# Designing a nanobody against a Campylobacter concisus winged helix-turn-helix protein

The nanobody covers a surface made of a strand, the helix that follows it and neighbouring loops on a winged helix-turn-helix domain-containing protein from Campylobacter concisus. Binding has not been measured, and every structure and effect described here is a computed prediction.

Target sequence: MRKDDEVIYLGKKESQLLEILCKNSPHIVTYDEIDHRLYKNETLSQDRIRSLVREIRAKIPTICLKTVRGTGYKVE

Starting nanobody: QVQLVETGGGLVQPGGSLRLSCAASGFTLNILLIGWARQVPGKGLEWVSYINSGGTIIYQDSVKGRFTISRDNAKSTVYLQMNSLKPEDTAVYYCATLGLDYPYYSAKYSWGQGTQVTVSS

Numbering is sequential along each chain, not by an antibody scheme, and residues belong to the nanobody unless marked as the target's. At the start, Y105, A107 and Y109 in the CDR3 loop pair backbone to backbone with target L10, I8 and E6. CDR1 rests on the helix, and CDR2 reaches the helix's end and the loop beyond.

## 1. S106I and Y109L

Together, S106I and Y109L in CDR3 are predicted to be beneficial, and both are kept. I106 lies against target Y9, as serine does. L109 preserves the backbone pairing with target E6 but gives up tyrosine's contacts with target I8 and T62. The nanobody shifts, bringing L32 and L33 against target E19 and C22, so the gain may come from better seating on the helix.

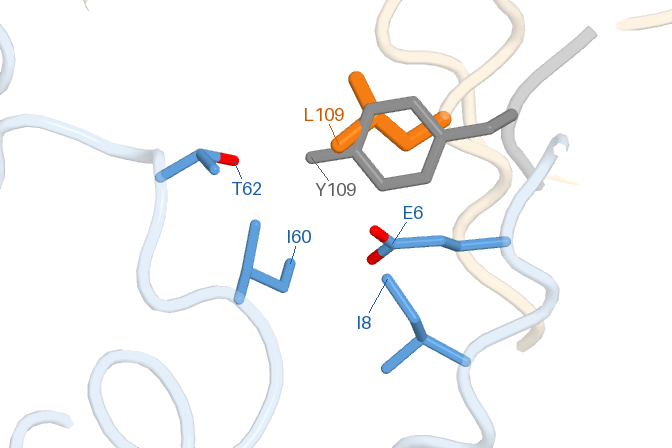
Y109L is shown with the old side chain gray, the new one orange, and target E6, I8, I60 and T62 blue. Only one of the repeated predictions is pictured each time, with dashes for its possible hydrogen bonds; the text goes by what most predictions agree on, which may be fewer bonds.

## 2. L32I and T56Y

L32I in CDR1 with T56Y in CDR2 is predicted to be deleterious, and the pair is dropped. Isoleucine, which branches closer to the backbone, retains target L18 and C22 but loses target E19. Tyrosine rests against target P26, which threonine only grazes. The lost helix contact may outweigh this addition.

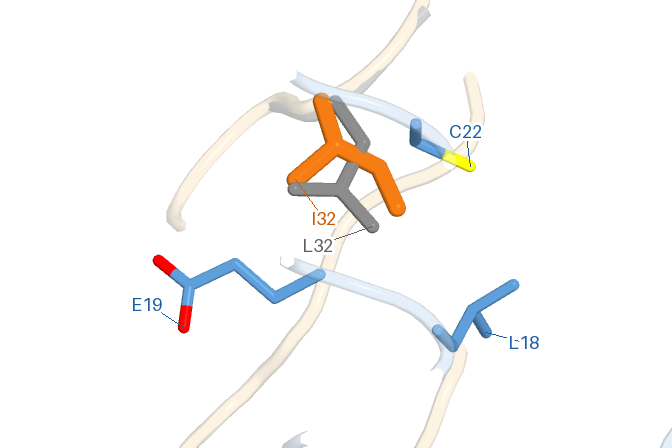
L32I is shown with target L18, E19 and C22.

## 3. N52S, T56S, Y102S and P103R

Combining N52S and T56S in CDR2 with Y102S and P103R in CDR3 is predicted to be beneficial, giving a new best design so far. The pose shifts, and position 52 trades hydrogen bonds to the backbone of target C22, K23 and S25 for contact with target C64. Both CDR2 serines now hydrogen-bond to the backbone of target E76, perhaps because small side chains allow a close approach. S102 keeps tyrosine's hydrogen bond to target E19, while position 103 makes no lasting contact either way.

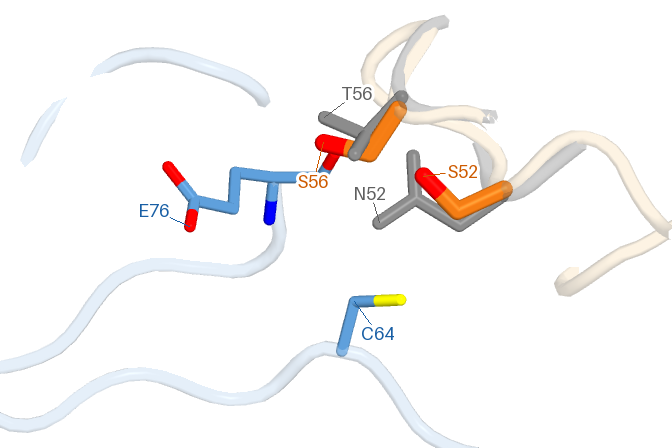
N52S and T56S are shown with target C64 and E76, the old binder overlaid on the new pose.

## 4. L32N and L98M

The prediction for L32N with CDR3's L98M is strongly deleterious, so neither is kept. L32 nestles against target C22 and I63, whereas polar asparagine only brushes the cysteine. Methionine preserves leucine's contact with target I60, but several CDR2 contacts disappear. Losing a hydrophobic anchor at 32 is a plausible cause, though the mutations are not tested separately.

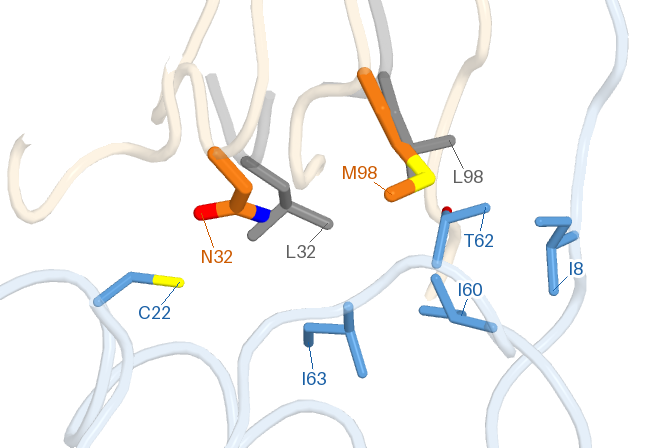
L32N and L98M are shown with target I8, C22, I60, T62 and I63.

## 5. Y50W, I106V, A107G and S110A

Y50W in CDR2 plus I106V, A107G and S110A in CDR3 is predicted to be deleterious and is set aside. Tryptophan lacks the hydroxyl that bonds to the backbone of target T62. The shorter valine reaches target Y9 but no longer target V7. G107 still pairs with target I8, and position 110 stays marginal beside target D5. The cost could be spread over several changes.

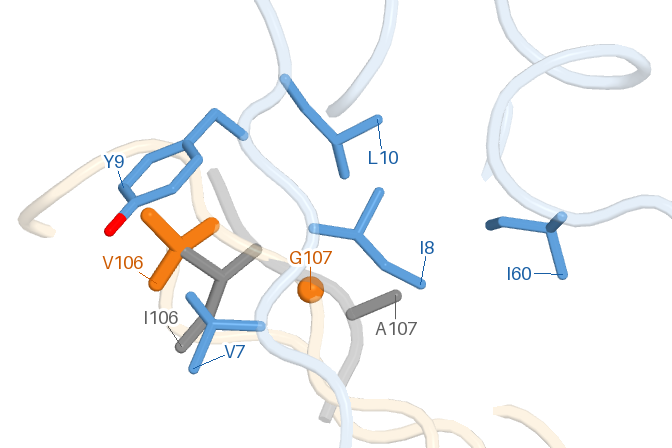
A107G and I106V are shown with target V7, I8, Y9, L10 and I60.

## 6. I106S and K108R

I106S with K108R is predicted to be neutral, leaving the best design so far unchanged. Serine loses target V7 but still meets target Y9, and arginine preserves lysine's salt bridge to target D5. A large hydrophobic side chain at 106 therefore seems dispensable, at least alongside R108.

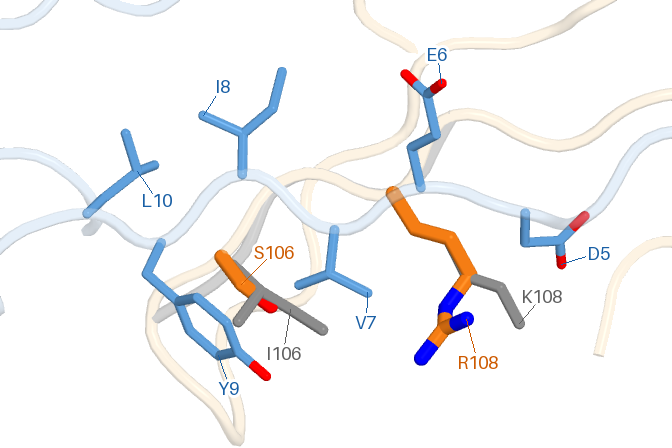
I106S and K108R are shown with target D5 through L10.

## 7. G54H and S56R

The CDR2 mutations G54H and S56R have a deleterious predicted effect and are discarded. Histidine lies against target S25 and P26. Arginine replaces serine's hydrogen bonds to the backbone of target E76 with a salt bridge, but brings its positive charge near target K66. That repulsion, along with contacts lost by L32 and S52, may cancel the additions.

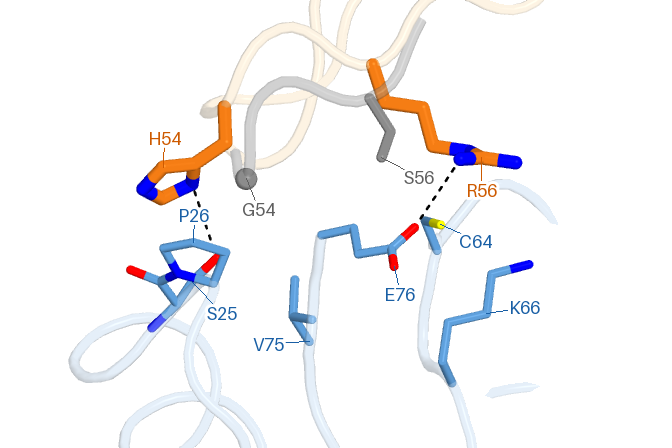
G54H and S56R are shown with target S25, P26, C64, K66 and E76.

## 8. G54R and L100S

Pairing G54R with CDR3's L100S is predicted to be deleterious, and neither carries forward. Arginine reaches target K23 and N24 in place of glycine's backbone bond to target S25. S100 hydrogen-bonds to target E19 but surrenders leucine's packing against target L18 and E19. The pose shifts, and either added bulk at 54 or reduced helix coverage could explain the decline.

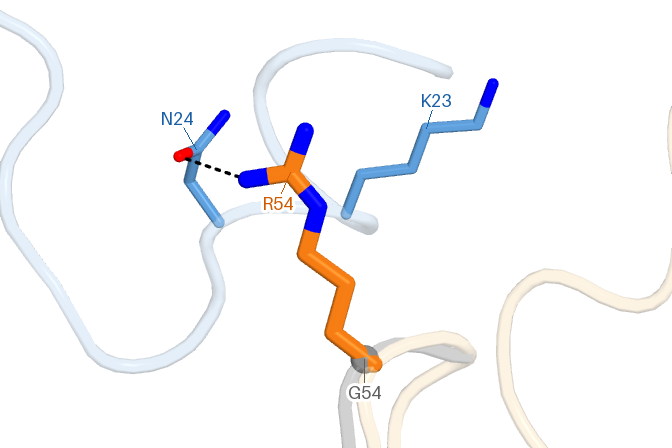
G54R is shown with target K23 and N24, the old binder overlaid on the new pose.

## 9. G55Y and A107M

G55Y in CDR2 and A107M in CDR3 are jointly predicted to be deleterious and are left behind. Tyrosine, like glycine, only skims target E76. Methionine keeps the strand pairing and adds packing against target I8 and I60. However, S52 leaves target C64 and S56 loses a hydrogen bond to target E76, suggesting that added bulk disturbs the fit of CDR2.

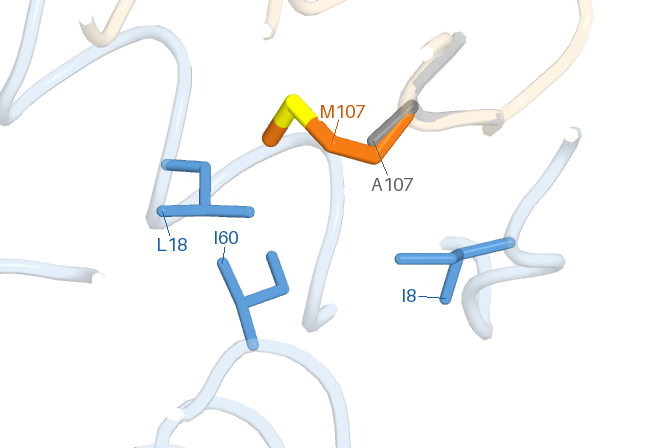
A107M is shown with target I8, L18 and I60.

## 10. S52Q, L100K, L109I and S110G

The design with S52Q, L100K, L109I and S110G is predicted to be strongly deleterious and is rejected. Beforehand, S52 meets target C64 and E76, L100 covers the helix, L109 pairs with the strand and S110 grazes target D5. Afterwards the nanobody cannot be placed reliably, so contacts cannot tell us which change matters.

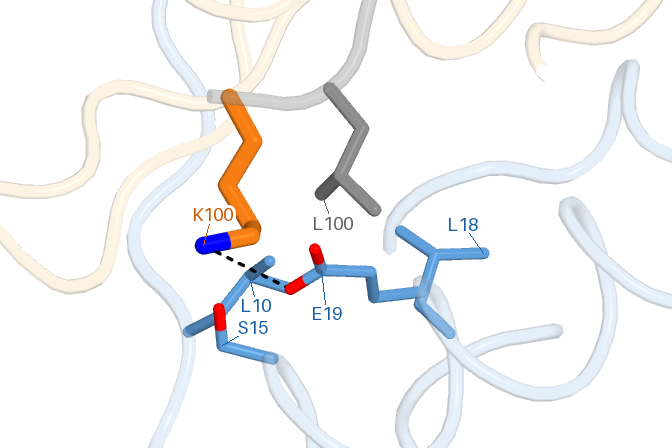
L100K is shown with target L10, S15, L18 and E19.

## 11. I57L and K108I

I57L in CDR2 with K108I in CDR3 is predicted to be beneficial and becomes the best design so far. Neither residue at 57 holds a stable target contact. I108 gives up the salt bridge to target D5 and scarcely reaches target E6, so local contacts do not explain the gain. It may arise from a shift in pose: contacts with target T62 are lost, while N30 and L32 engage target E19 and L33 meets target C22.

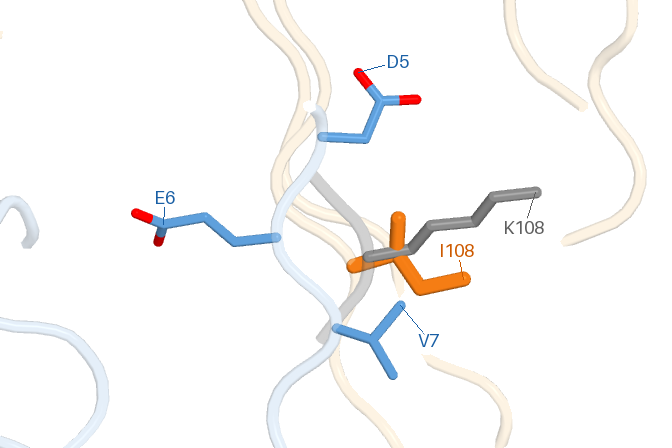
K108I is shown with target D5, E6 and V7.

## 12. L33E and L109R

For L33E in CDR1 with L109R in CDR3, the predicted effect is deleterious, so both leucines stay. Glutamate exchanges packing against target C22 and I63 for hydrogen bonds to target T62 and I63. Arginine keeps the backbone pairing and adds a salt bridge to target E6. Yet the nanobody shifts, and N30 and L32 lose helix contacts that the new polar bonds apparently do not make up for.

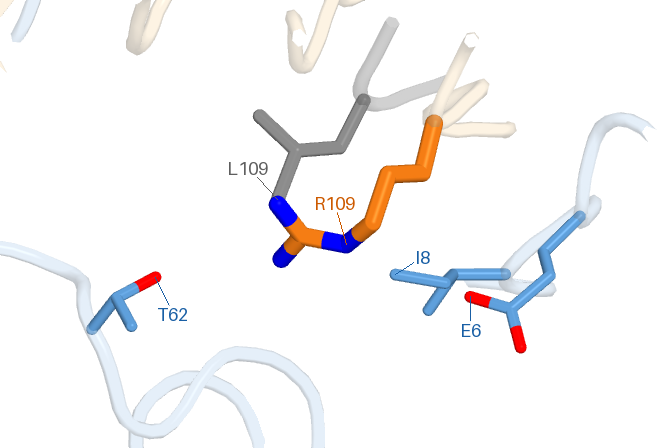
L109R is shown with target E6, I8 and T62.

## 13. I58V and I108K

I58V in CDR2 and the reversion I108K are together predicted to be deleterious and are not retained. I58 lies against target P26 and E76, while the smaller valine merely grazes target C64. Lysine touches target D5 again. The pose moves back toward target T62 and away from CDR1's recently gained helix contacts, which supports the idea that those contacts help.

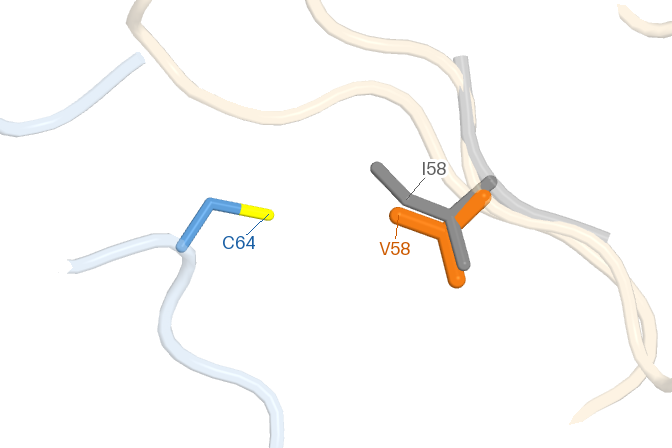
I58V is shown with target C64, the old binder overlaid on the new pose.

## 14. L98P and S110D

In CDR3, L98P with S110D is predicted to be strongly deleterious and is dropped. L98 rests on target L18 and S110 sits near target D5, but the variant has no dependable placement. Proline might distort the base of the loop, and aspartate might repel target D5, though both explanations are guesses.

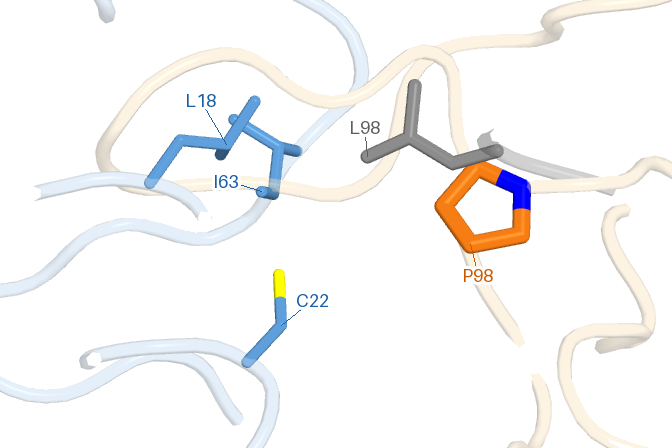
L98P is shown with target L18, C22 and I63, the variant overlaid on the earlier design's pose.

## 15. S52R and S110T

S52R plus S110T gives a strongly deleterious prediction, and both serines remain. S52 lightly contacts target C22, K23 and S25, whereas arginine reaches target C64. Threonine sits more closely against target D5. The pose shifts and N30, L32 and L33 all lose helix contacts, perhaps because there is little room for a long side chain at 52.

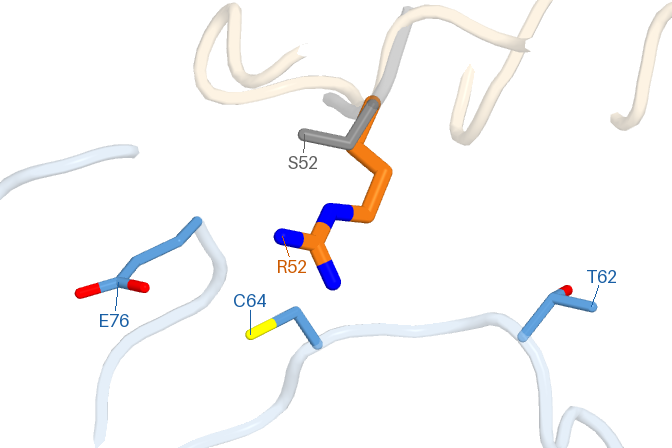
S52R is shown with target T62, C64 and E76, the old binder overlaid on the new pose.

## 16. L100K and L109T

L100K with L109T is predicted to be strongly deleterious and is not adopted. Lysine keeps leucine's contact with target E19, adds a salt bridge to it and touches target S15, but N30 loses its hydrogen bond to that glutamate. Threonine retains the backbone pairing with target E6 without leucine's packing. The hydrophobic bulk of one or both leucines may matter more than a new charge pair.

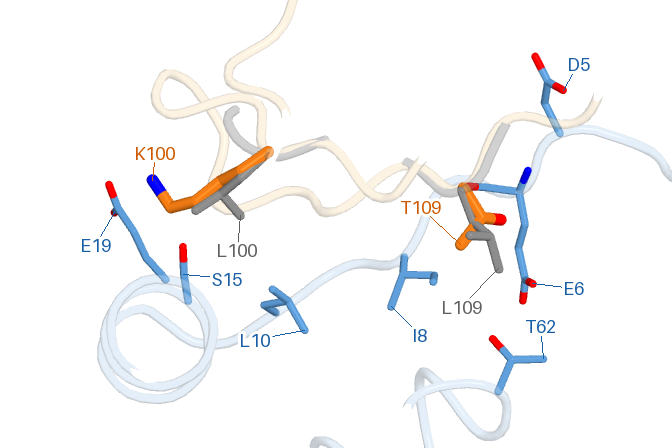
L109T and L100K are shown with target D5, E6, I8, S15 and E19.

## The final design and what the target favors

Design 11 is the best overall and is predicted to be far better than the start. It carries N52S, T56S, I57L, Y102S, P103R, S106I, K108I and Y109L.

Final nanobody: QVQLVETGGGLVQPGGSLRLSCAASGFTLNILLIGWARQVPGKGLEWVSYISSGGSLIYQDSVKGRFTISRDNAKSTVYLQMNSLKPEDTAVYYCATLGLDSRYYIAILSWGQGTQVTVSS

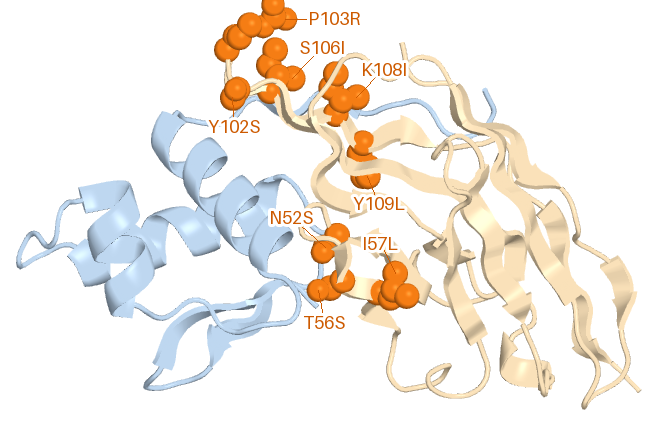
The whole final complex is shown with the target pale blue, the binder pale orange and side chains that differ from the start as orange spheres.

Because mutations always come in groups, preferences at single positions are inferences. The predictions favor a CDR3 whose backbone at 105, 107 and 109 pairs with target L10, I8 and E6, with alanine at 107 and leucine at 109. Position 106 appears more tolerant, and 108 needs no salt bridge.

They also favor leucines at 32, 33, 98 and 100 covering target L18, E19, C22 and I63, with N30 hydrogen-bonding to target E19. In CDR2, they favor small residues at 52 and 54 to 56, while Y50 and I58 meet target S25, P26 and E76.

They disfavor long side chains at those small CDR2 positions, and polar, charged or proline replacements for the interface leucines, even where these create a new hydrogen bond or salt bridge.